Mutations in a minibinder against Mesorhizobium ADP-ribose pyrophosphatase

Target, ADP-ribose pyrophosphatase: MTQPESLASECQARLWCVALITDNQNRILLTRRGKGADAARWGLPSGSVGRMEPAVLAIVRVLHQTLGLLIWPHRIVAVSDEIDQVTDVSRFSVIYSATIVSGEPKIFDTMAMCEFGWFKRSALPTLLTAATIDAIESRNCILADAQSRTENGGQ

Starting binder: NSEEEIIEAQRRARAIIREAKAKGIPKEELVKRVVEVIKALPKEKRPVRIVQIIHIYEEVFGEPGLDFKELKRLAQ

A model of the two together, with the target as the first chain:
Amino acid sequence: MTQPESLASECQARLWCVALITDNQNRILLTRRGKGADAARWGLPSGSVGRMEPAVLAIVRVLHQTLGLLIWPHRIVAVSDEIDQVTDVSRFSVIYSATIVSGEPKIFDTMAMCEFGWFKRSALPTLLTAATIDAIESRNCILADAQSRTENGGQ
Amino acid sequence: NSEEEIIEAQRRARAIIREAKAKGIPKEELVKRVVEVIKALPKEKRPVRIVQIIHIYEEVFGEPGLDFKELKRLAQ
Repeated sequence: MTQPESLASECQARLWCVALITDNQNRILLTRRGKGADAARWGLPSGSVGRMEPAVLAIVRVLHQTLGLLIWPHRIVAVSDEIDQVTDVSRFSVIYSATIVSGEPKIFDTMAMCEFGWFKRSALPTLLTAATIDAIESRNCILADAQSRTENGGQ
Repeated sequence: NSEEEIIEAQRRARAIIREAKAKGIPKEELVKRVVEVIKALPKEKRPVRIVQIIHIYEEVFGEPGLDFKELKRLAQ
């Protein structure tokens, strides 16, 4: 006799917030994890949303805590449903476009994050987090489609 | 505990701003009230709260109306 309902009730999705930050050269800010199963992967800056905390307010807090940046979140540009079977984790990520108000990226916890960089969309690292892939592919498709219509004028 | 403090501070700021819209409180008085919320935080956390307050204001009022540099100056 199995108890699949008991196992399902113990699984709990977490809400994460993610920032797609672009500079005036249209490069995006990525960070690389220092340890863990994804230590080689690059990803958009992110963190967990607190209980009863609006995600748009959480991302401002997260970017300041982890990178020392003060950002303006603009709008949701993507969502990502991440499942990591190695860690048995399931989470939803809300991805905001954002710009920097002040500060420059600084790493405070090298165990959690070992480096950061600004990357052109045409020269991204090959190993990216799922949320980063979802954000970049969704935004690129939307922007490319809009630009194609405008630039070609009918073709 | 820290999560409760984050939630309470955000709720207080939202309540102040929503009340100001509902009762037609002049912007100068609204600014004084949100400045007191900002001052309750250590200086290093104030910039984050200022951005959050401005975002809440725009959500509630549907338009810009608070300035980061002015709020930072008033909270010194």

All structures and effects on binding were computed, not measured.

1. With Ile7Ala + His55Asn, the complex was predicted to be far more loosely bound than with the reference (the best design so far, here the starting binder). Binder Ile7 had grazed the target's Arg51 and Met52, and His55 had rested against its Val56. Both replacements were smaller, but the variant could not be placed reliably, so neither could be singled out. Both were dropped.

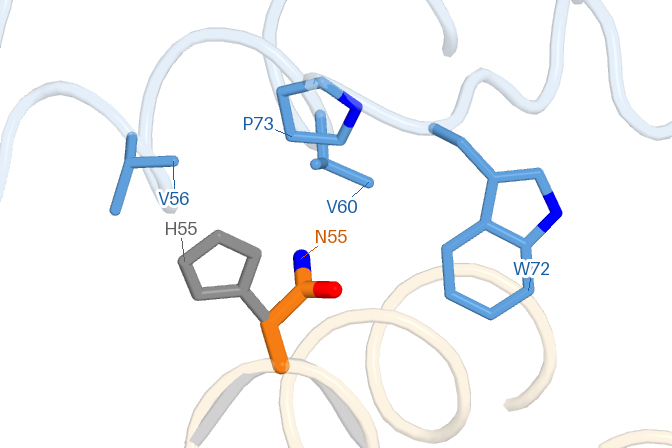
His55Asn overlaid on the reference pose near target Val56, Val60, Trp72 and Pro73, with the old side chain gray, the new one orange and target residues blue. In every panel, a dashed line is a polar contact in that particular model; a bond that most other predictions lack is treated as absent in the text.

2. The binder was altered by Glu44Leu + Val48Ile, and its predicted grip loosened greatly. Binder Glu44 had only brushed target His64, while Val48 had sat against the target's Val60 and His64. An extra carbon might have crowded that spot, but with paired mutations and no trustworthy pose this remained a guess. The reference stood.

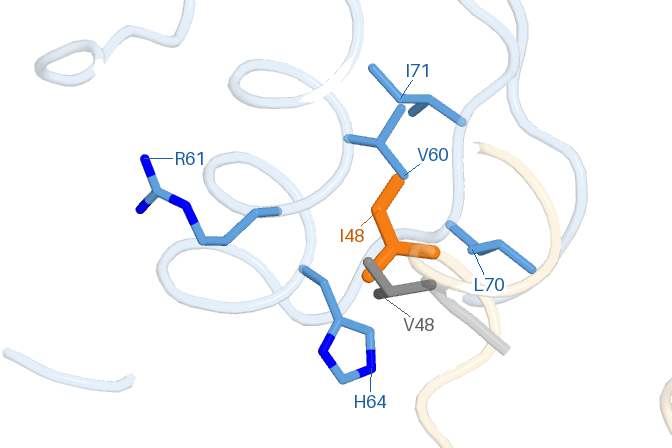
Val48Ile overlaid on the reference pose near target Val60, Arg61, His64 and Leu70.

3. Pro47Gln + Gln52Asn gave a binder predicted to bind more loosely, and was discarded. Gln47 kept proline's contact with target Leu70. The shorter Asn52 still touched target Leu57, but lost glutamine's hydrogen bond to that residue's backbone and its contact with target Val60. The hydrogen bond from binder Gln10 to target Glu53 also disappeared.

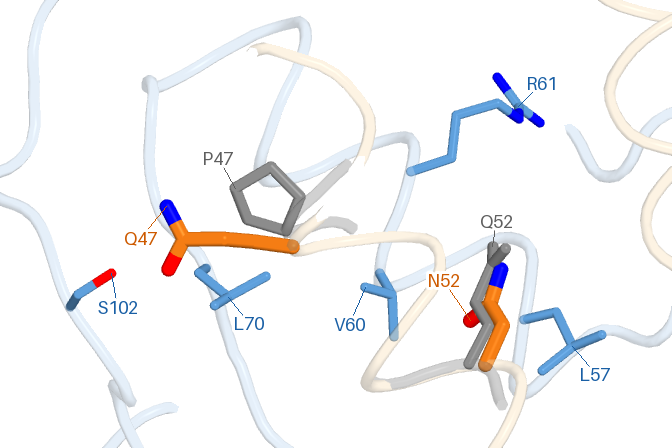
Pro47Gln + Gln52Asn near target Leu57, Val60, Arg61 and Leu70.

4. Introducing Phe68Trp brought a decline in computed binding. The larger ring, on the binder's fourth helix, kept the contact with target Leu70 and also reached Val101, while binder His55 gained a hydrogen bond to the backbone of target Pro73. These gains did not explain the decline. Phenylalanine stayed.

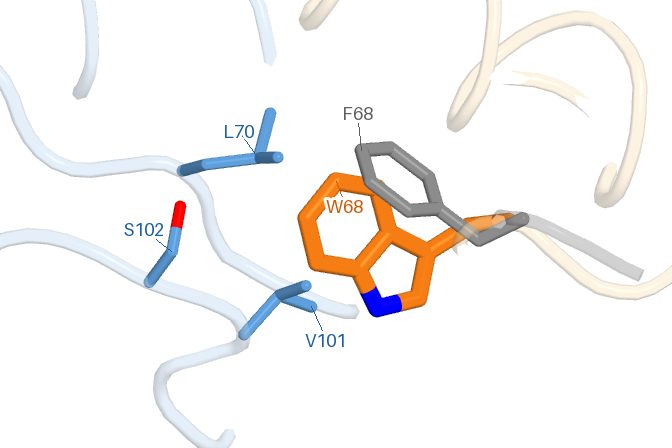
Phe68Trp near target Leu70, Val101 and Ser102.

5. Arg14His + Ile56Tyr was predicted to leave the binder much less able to bind, and was set aside. Binder Arg14 had lain at the edge of the target's Pro54 and Leu57, and binder Ile56 directly against Leu57. Tyrosine may have been too bulky there, although no dependable pose emerged and the loss of arginine could also have mattered.

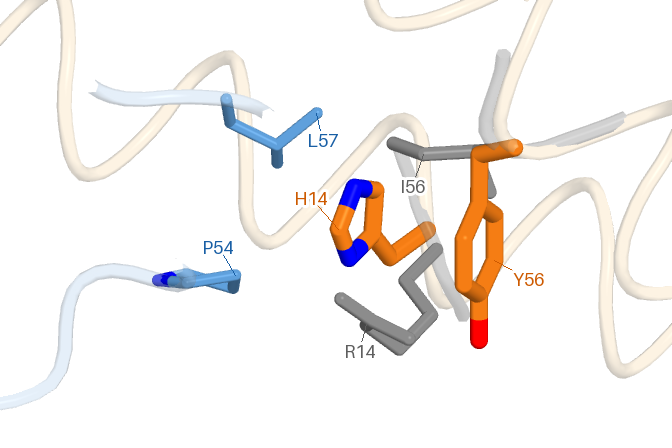
Arg14His + Ile56Tyr overlaid on the reference pose near target Pro54 and Leu57.

6. With Gln52Met, the modelled complex seemed more loosely bound. Methionine, on the binder's third helix, preserved the contacts with target Leu57 and Val60 but had no amide for the backbone hydrogen bond. The Gln10 bond to target Glu53 was lost too. Nonpolar packing alone apparently could not replace glutamine, which was retained.

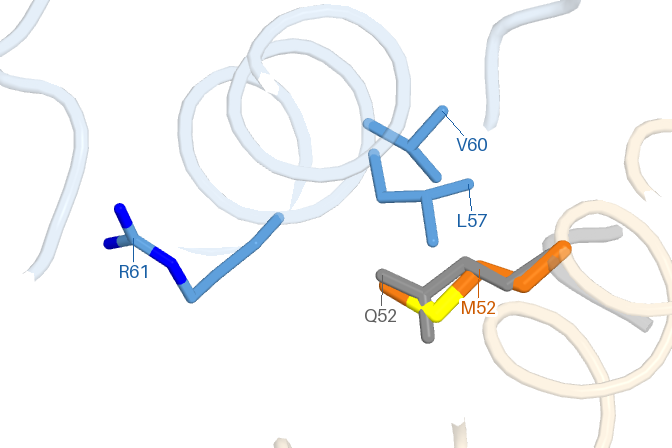
Gln52Met near target Leu57, Val60 and Arg61.

7. Glu44Thr sharply loosened the binder's predicted grip, leaving no credible pose. The glutamate's faint contact with target His64 did not account for so large an effect. Its charge or its influence on the binder's own helix might have been involved. The mutation was dropped.

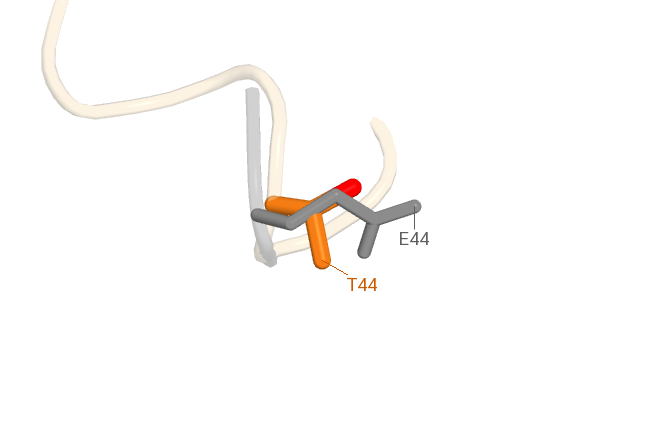
Glu44Thr overlaid on the reference pose, with no target residue close enough to draw.

8. The Ile7Tyr + Ile54Val variant was expected to bind more loosely than the reference. Tyr7, on the first helix, turned a glancing contact with target Met52 into a fuller one. Val54 still met target Trp72, which binder Phe68 now reached as well. The contacts offered no clear cause, and neither mutation was kept.

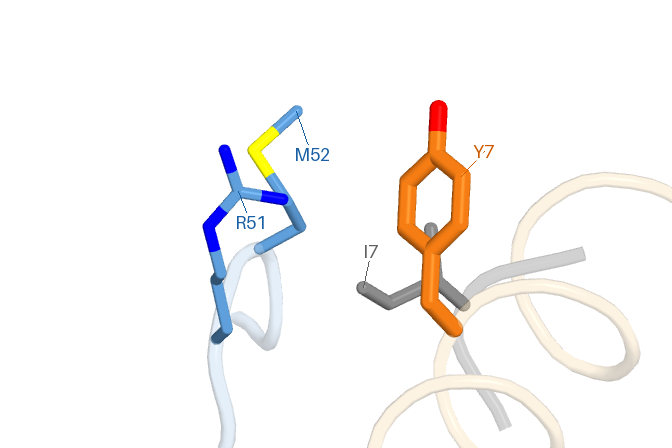
Ile7Tyr near target Arg51 and Met52.

9. Introducing Gln52Asn alone produced a steep decline in predicted binding, with no reliable pose. Asparagine carries the same amide on a side chain one carbon shorter, so reach to the target's Leu57 backbone probably mattered. The milder loss in variant 3 suggested that Pro47Gln had partly compensated there. The reference was unchanged.

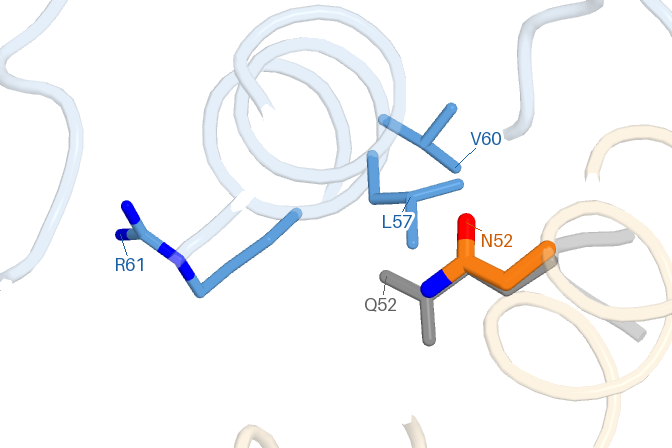
Gln52Asn near target Leu57, Val60 and Arg61.

10. Gln52Ile left the binder far less able to bind in the prediction, and was rejected. The branched, nonpolar side chain touched target Leu57 but gave up both the hydrogen bond and the contact with target Val60, which binder Val48 also lost. New contacts from binder Ile6 to target Arg61 and binder His55 to target Leu57 evidently did not compensate.

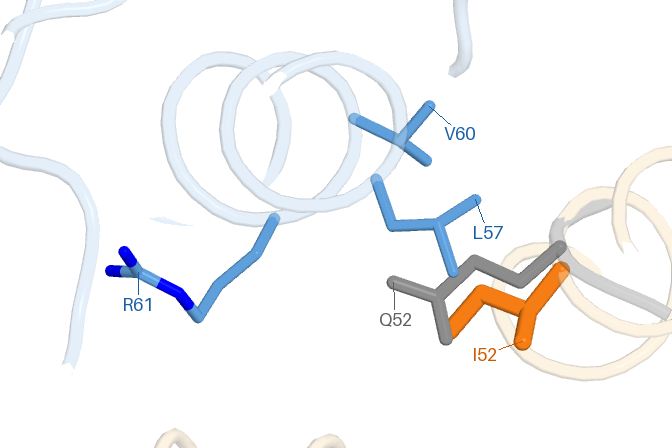
Gln52Ile near target Leu57, Val60 and Arg61.

11. With Val48Ala, the complex was predicted to be much more loosely bound, and its arrangement became uncertain. Trimming valine to a methyl group probably left the space against target Val60 and His64 underfilled. This single mutation showed that the prediction was sensitive to position 48 itself, and valine stayed.

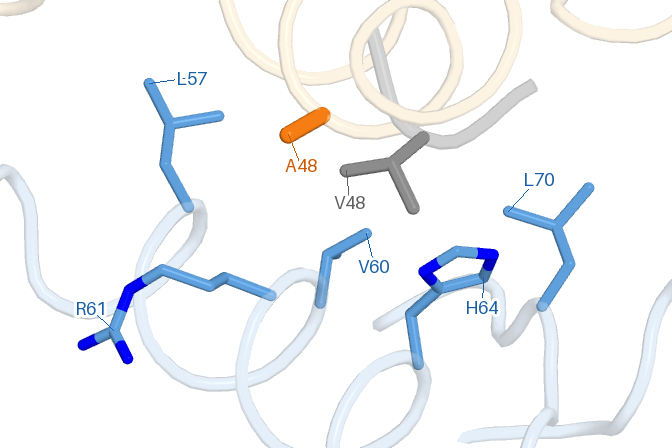
Val48Ala near target Leu57, Val60, Arg61, His64 and Leu70.

12. The binder was altered by Glu44Arg + Ile54Thr, and its computed grip slackened markedly. One mutation reversed a charge near target His64, and the other put a hydroxyl where isoleucine had lain against target Trp72. Either could have been harmful, and no convincing pose was available to separate them. Both were discarded.

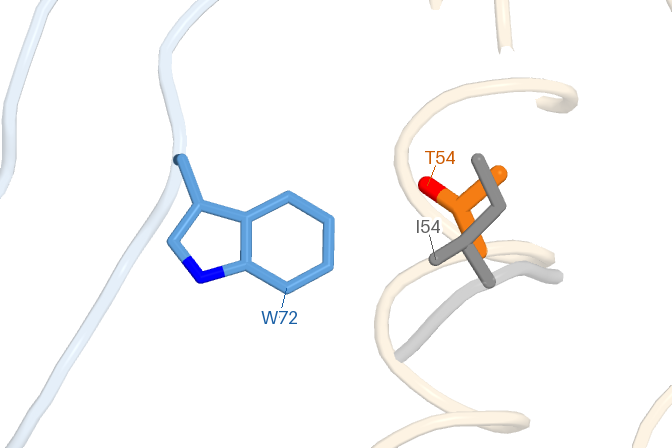
Ile54Thr near target Trp72.

13. Gln52Phe was predicted to make the binder hold the target more loosely. The ring touched target Leu57 but neither bonded to its backbone nor kept the Val60 contact. Binder Ile56 lost its contact with Leu57, and Gln10 its bond to target Glu53. Glutamine was kept, its combination of length and a polar tip apparently hard to replace.

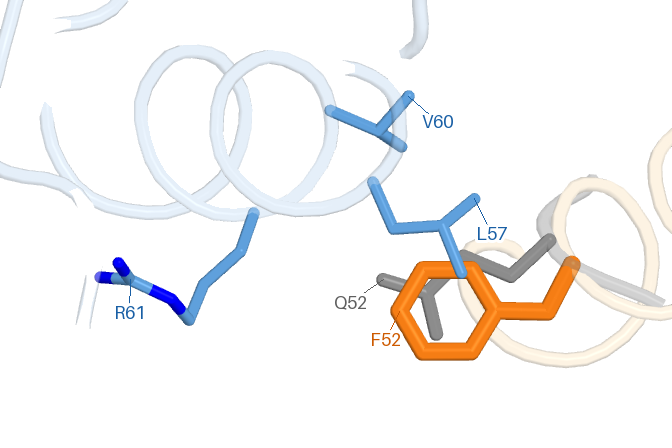
Gln52Phe near target Leu57, Val60 and Arg61.

14. Introducing Glu44Trp led to a decline in predicted binding, and it was not adopted. Despite its size, tryptophan only skimmed target His64, as glutamate had, while binder Val48 lost contact with target Val60. Every variant replacing Glu44 had fared worse, for reasons its direct contacts left unclear.

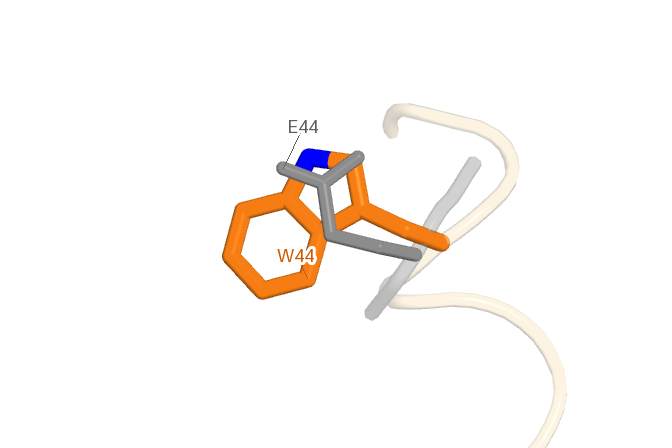
Glu44Trp, with no target residue close enough to draw.

15. His55Leu was predicted to leave the binder far better able to bind. Histidine had rested on target Val56, whereas leucine lay against the target's Leu57 and Pro73. A nonpolar side chain probably suited these hydrophobic neighbours better than a polar ring, a reading consistent with the asparagine in variant 1. Binder Ile6 also gained contact with target Arg61, although Val48 lost target Val60. This variant became the reference.

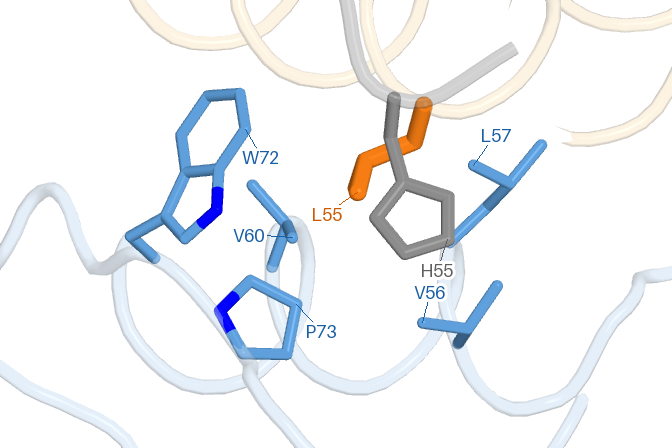
His55Leu near target Val56, Leu57, Val60, Trp72 and Pro73.

16. With Ile6Gln + Pro47Gly added to His55Leu, the modelled complex seemed more tightly bound. Gln6 kept the contact with target Arg61, plausibly a better neighbour for a polar residue, while Gly47 retained only a trace of proline's contact with target Leu70. Binder Val48 regained target Val60, and the backbone of binder Glu44 formed a hydrogen bond to target His64. Glycine may have let the third helix settle differently, but neither mutation was tested alone. Both were kept.

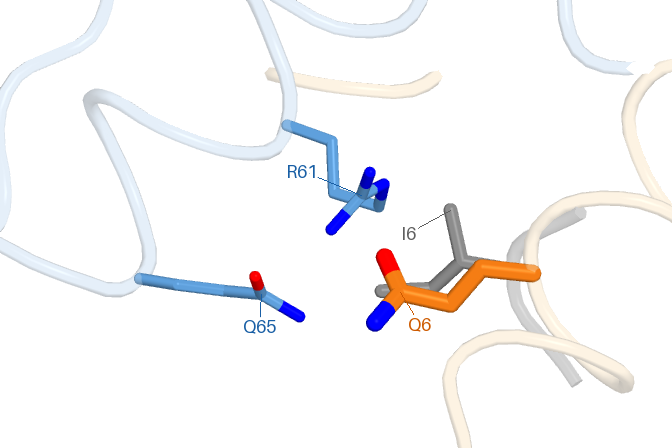
Ile6Gln near target Arg61 and Gln65.

The best design overall carried Ile6Gln + Pro47Gly + His55Leu. It was predicted to bind far better than the starting binder, with a confidently modelled interface.

Final binder: NSEEEQIEAQRRARAIIREAKAKGIPKEELVKRVVEVIKALPKEKRGVRIVQIILIYEEVFGEPGLDFKELKRLAQ

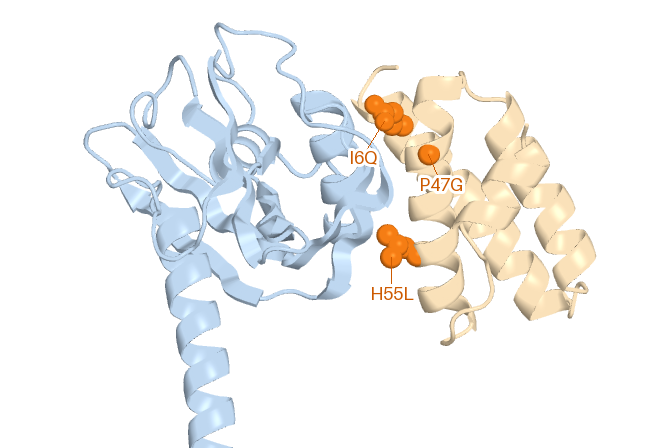
The final complex, with the target pale blue, the binder pale orange and side chains that differ from the start as orange spheres.

The predictions favored a largely nonpolar third helix covering the target's Leu57, Val60, Leu70, Trp72 and Pro73. On the binder, this meant leucine at 55, the clearest single gain, and valine at 48, supported by Val51, Ile54, Ile56 and, from the fourth helix, Phe68. Within that surface, position 52 called for glutamine, long and polar enough to hydrogen-bond to the target's Leu57 backbone.

The binder's first helix supplied polar partners: Gln10 bonded to target Glu53, and Glu3 formed salt bridges with target Arg14 and Arg61, despite lying near the like-charged Glu53. Neither position was varied. Gln6 and Gly47 were favored as a pair. The predictions argued against replacing the binder's Gln52 or Glu44, shrinking Val48 or enlarging Phe68, and no variant that introduced an aromatic residue improved on its reference.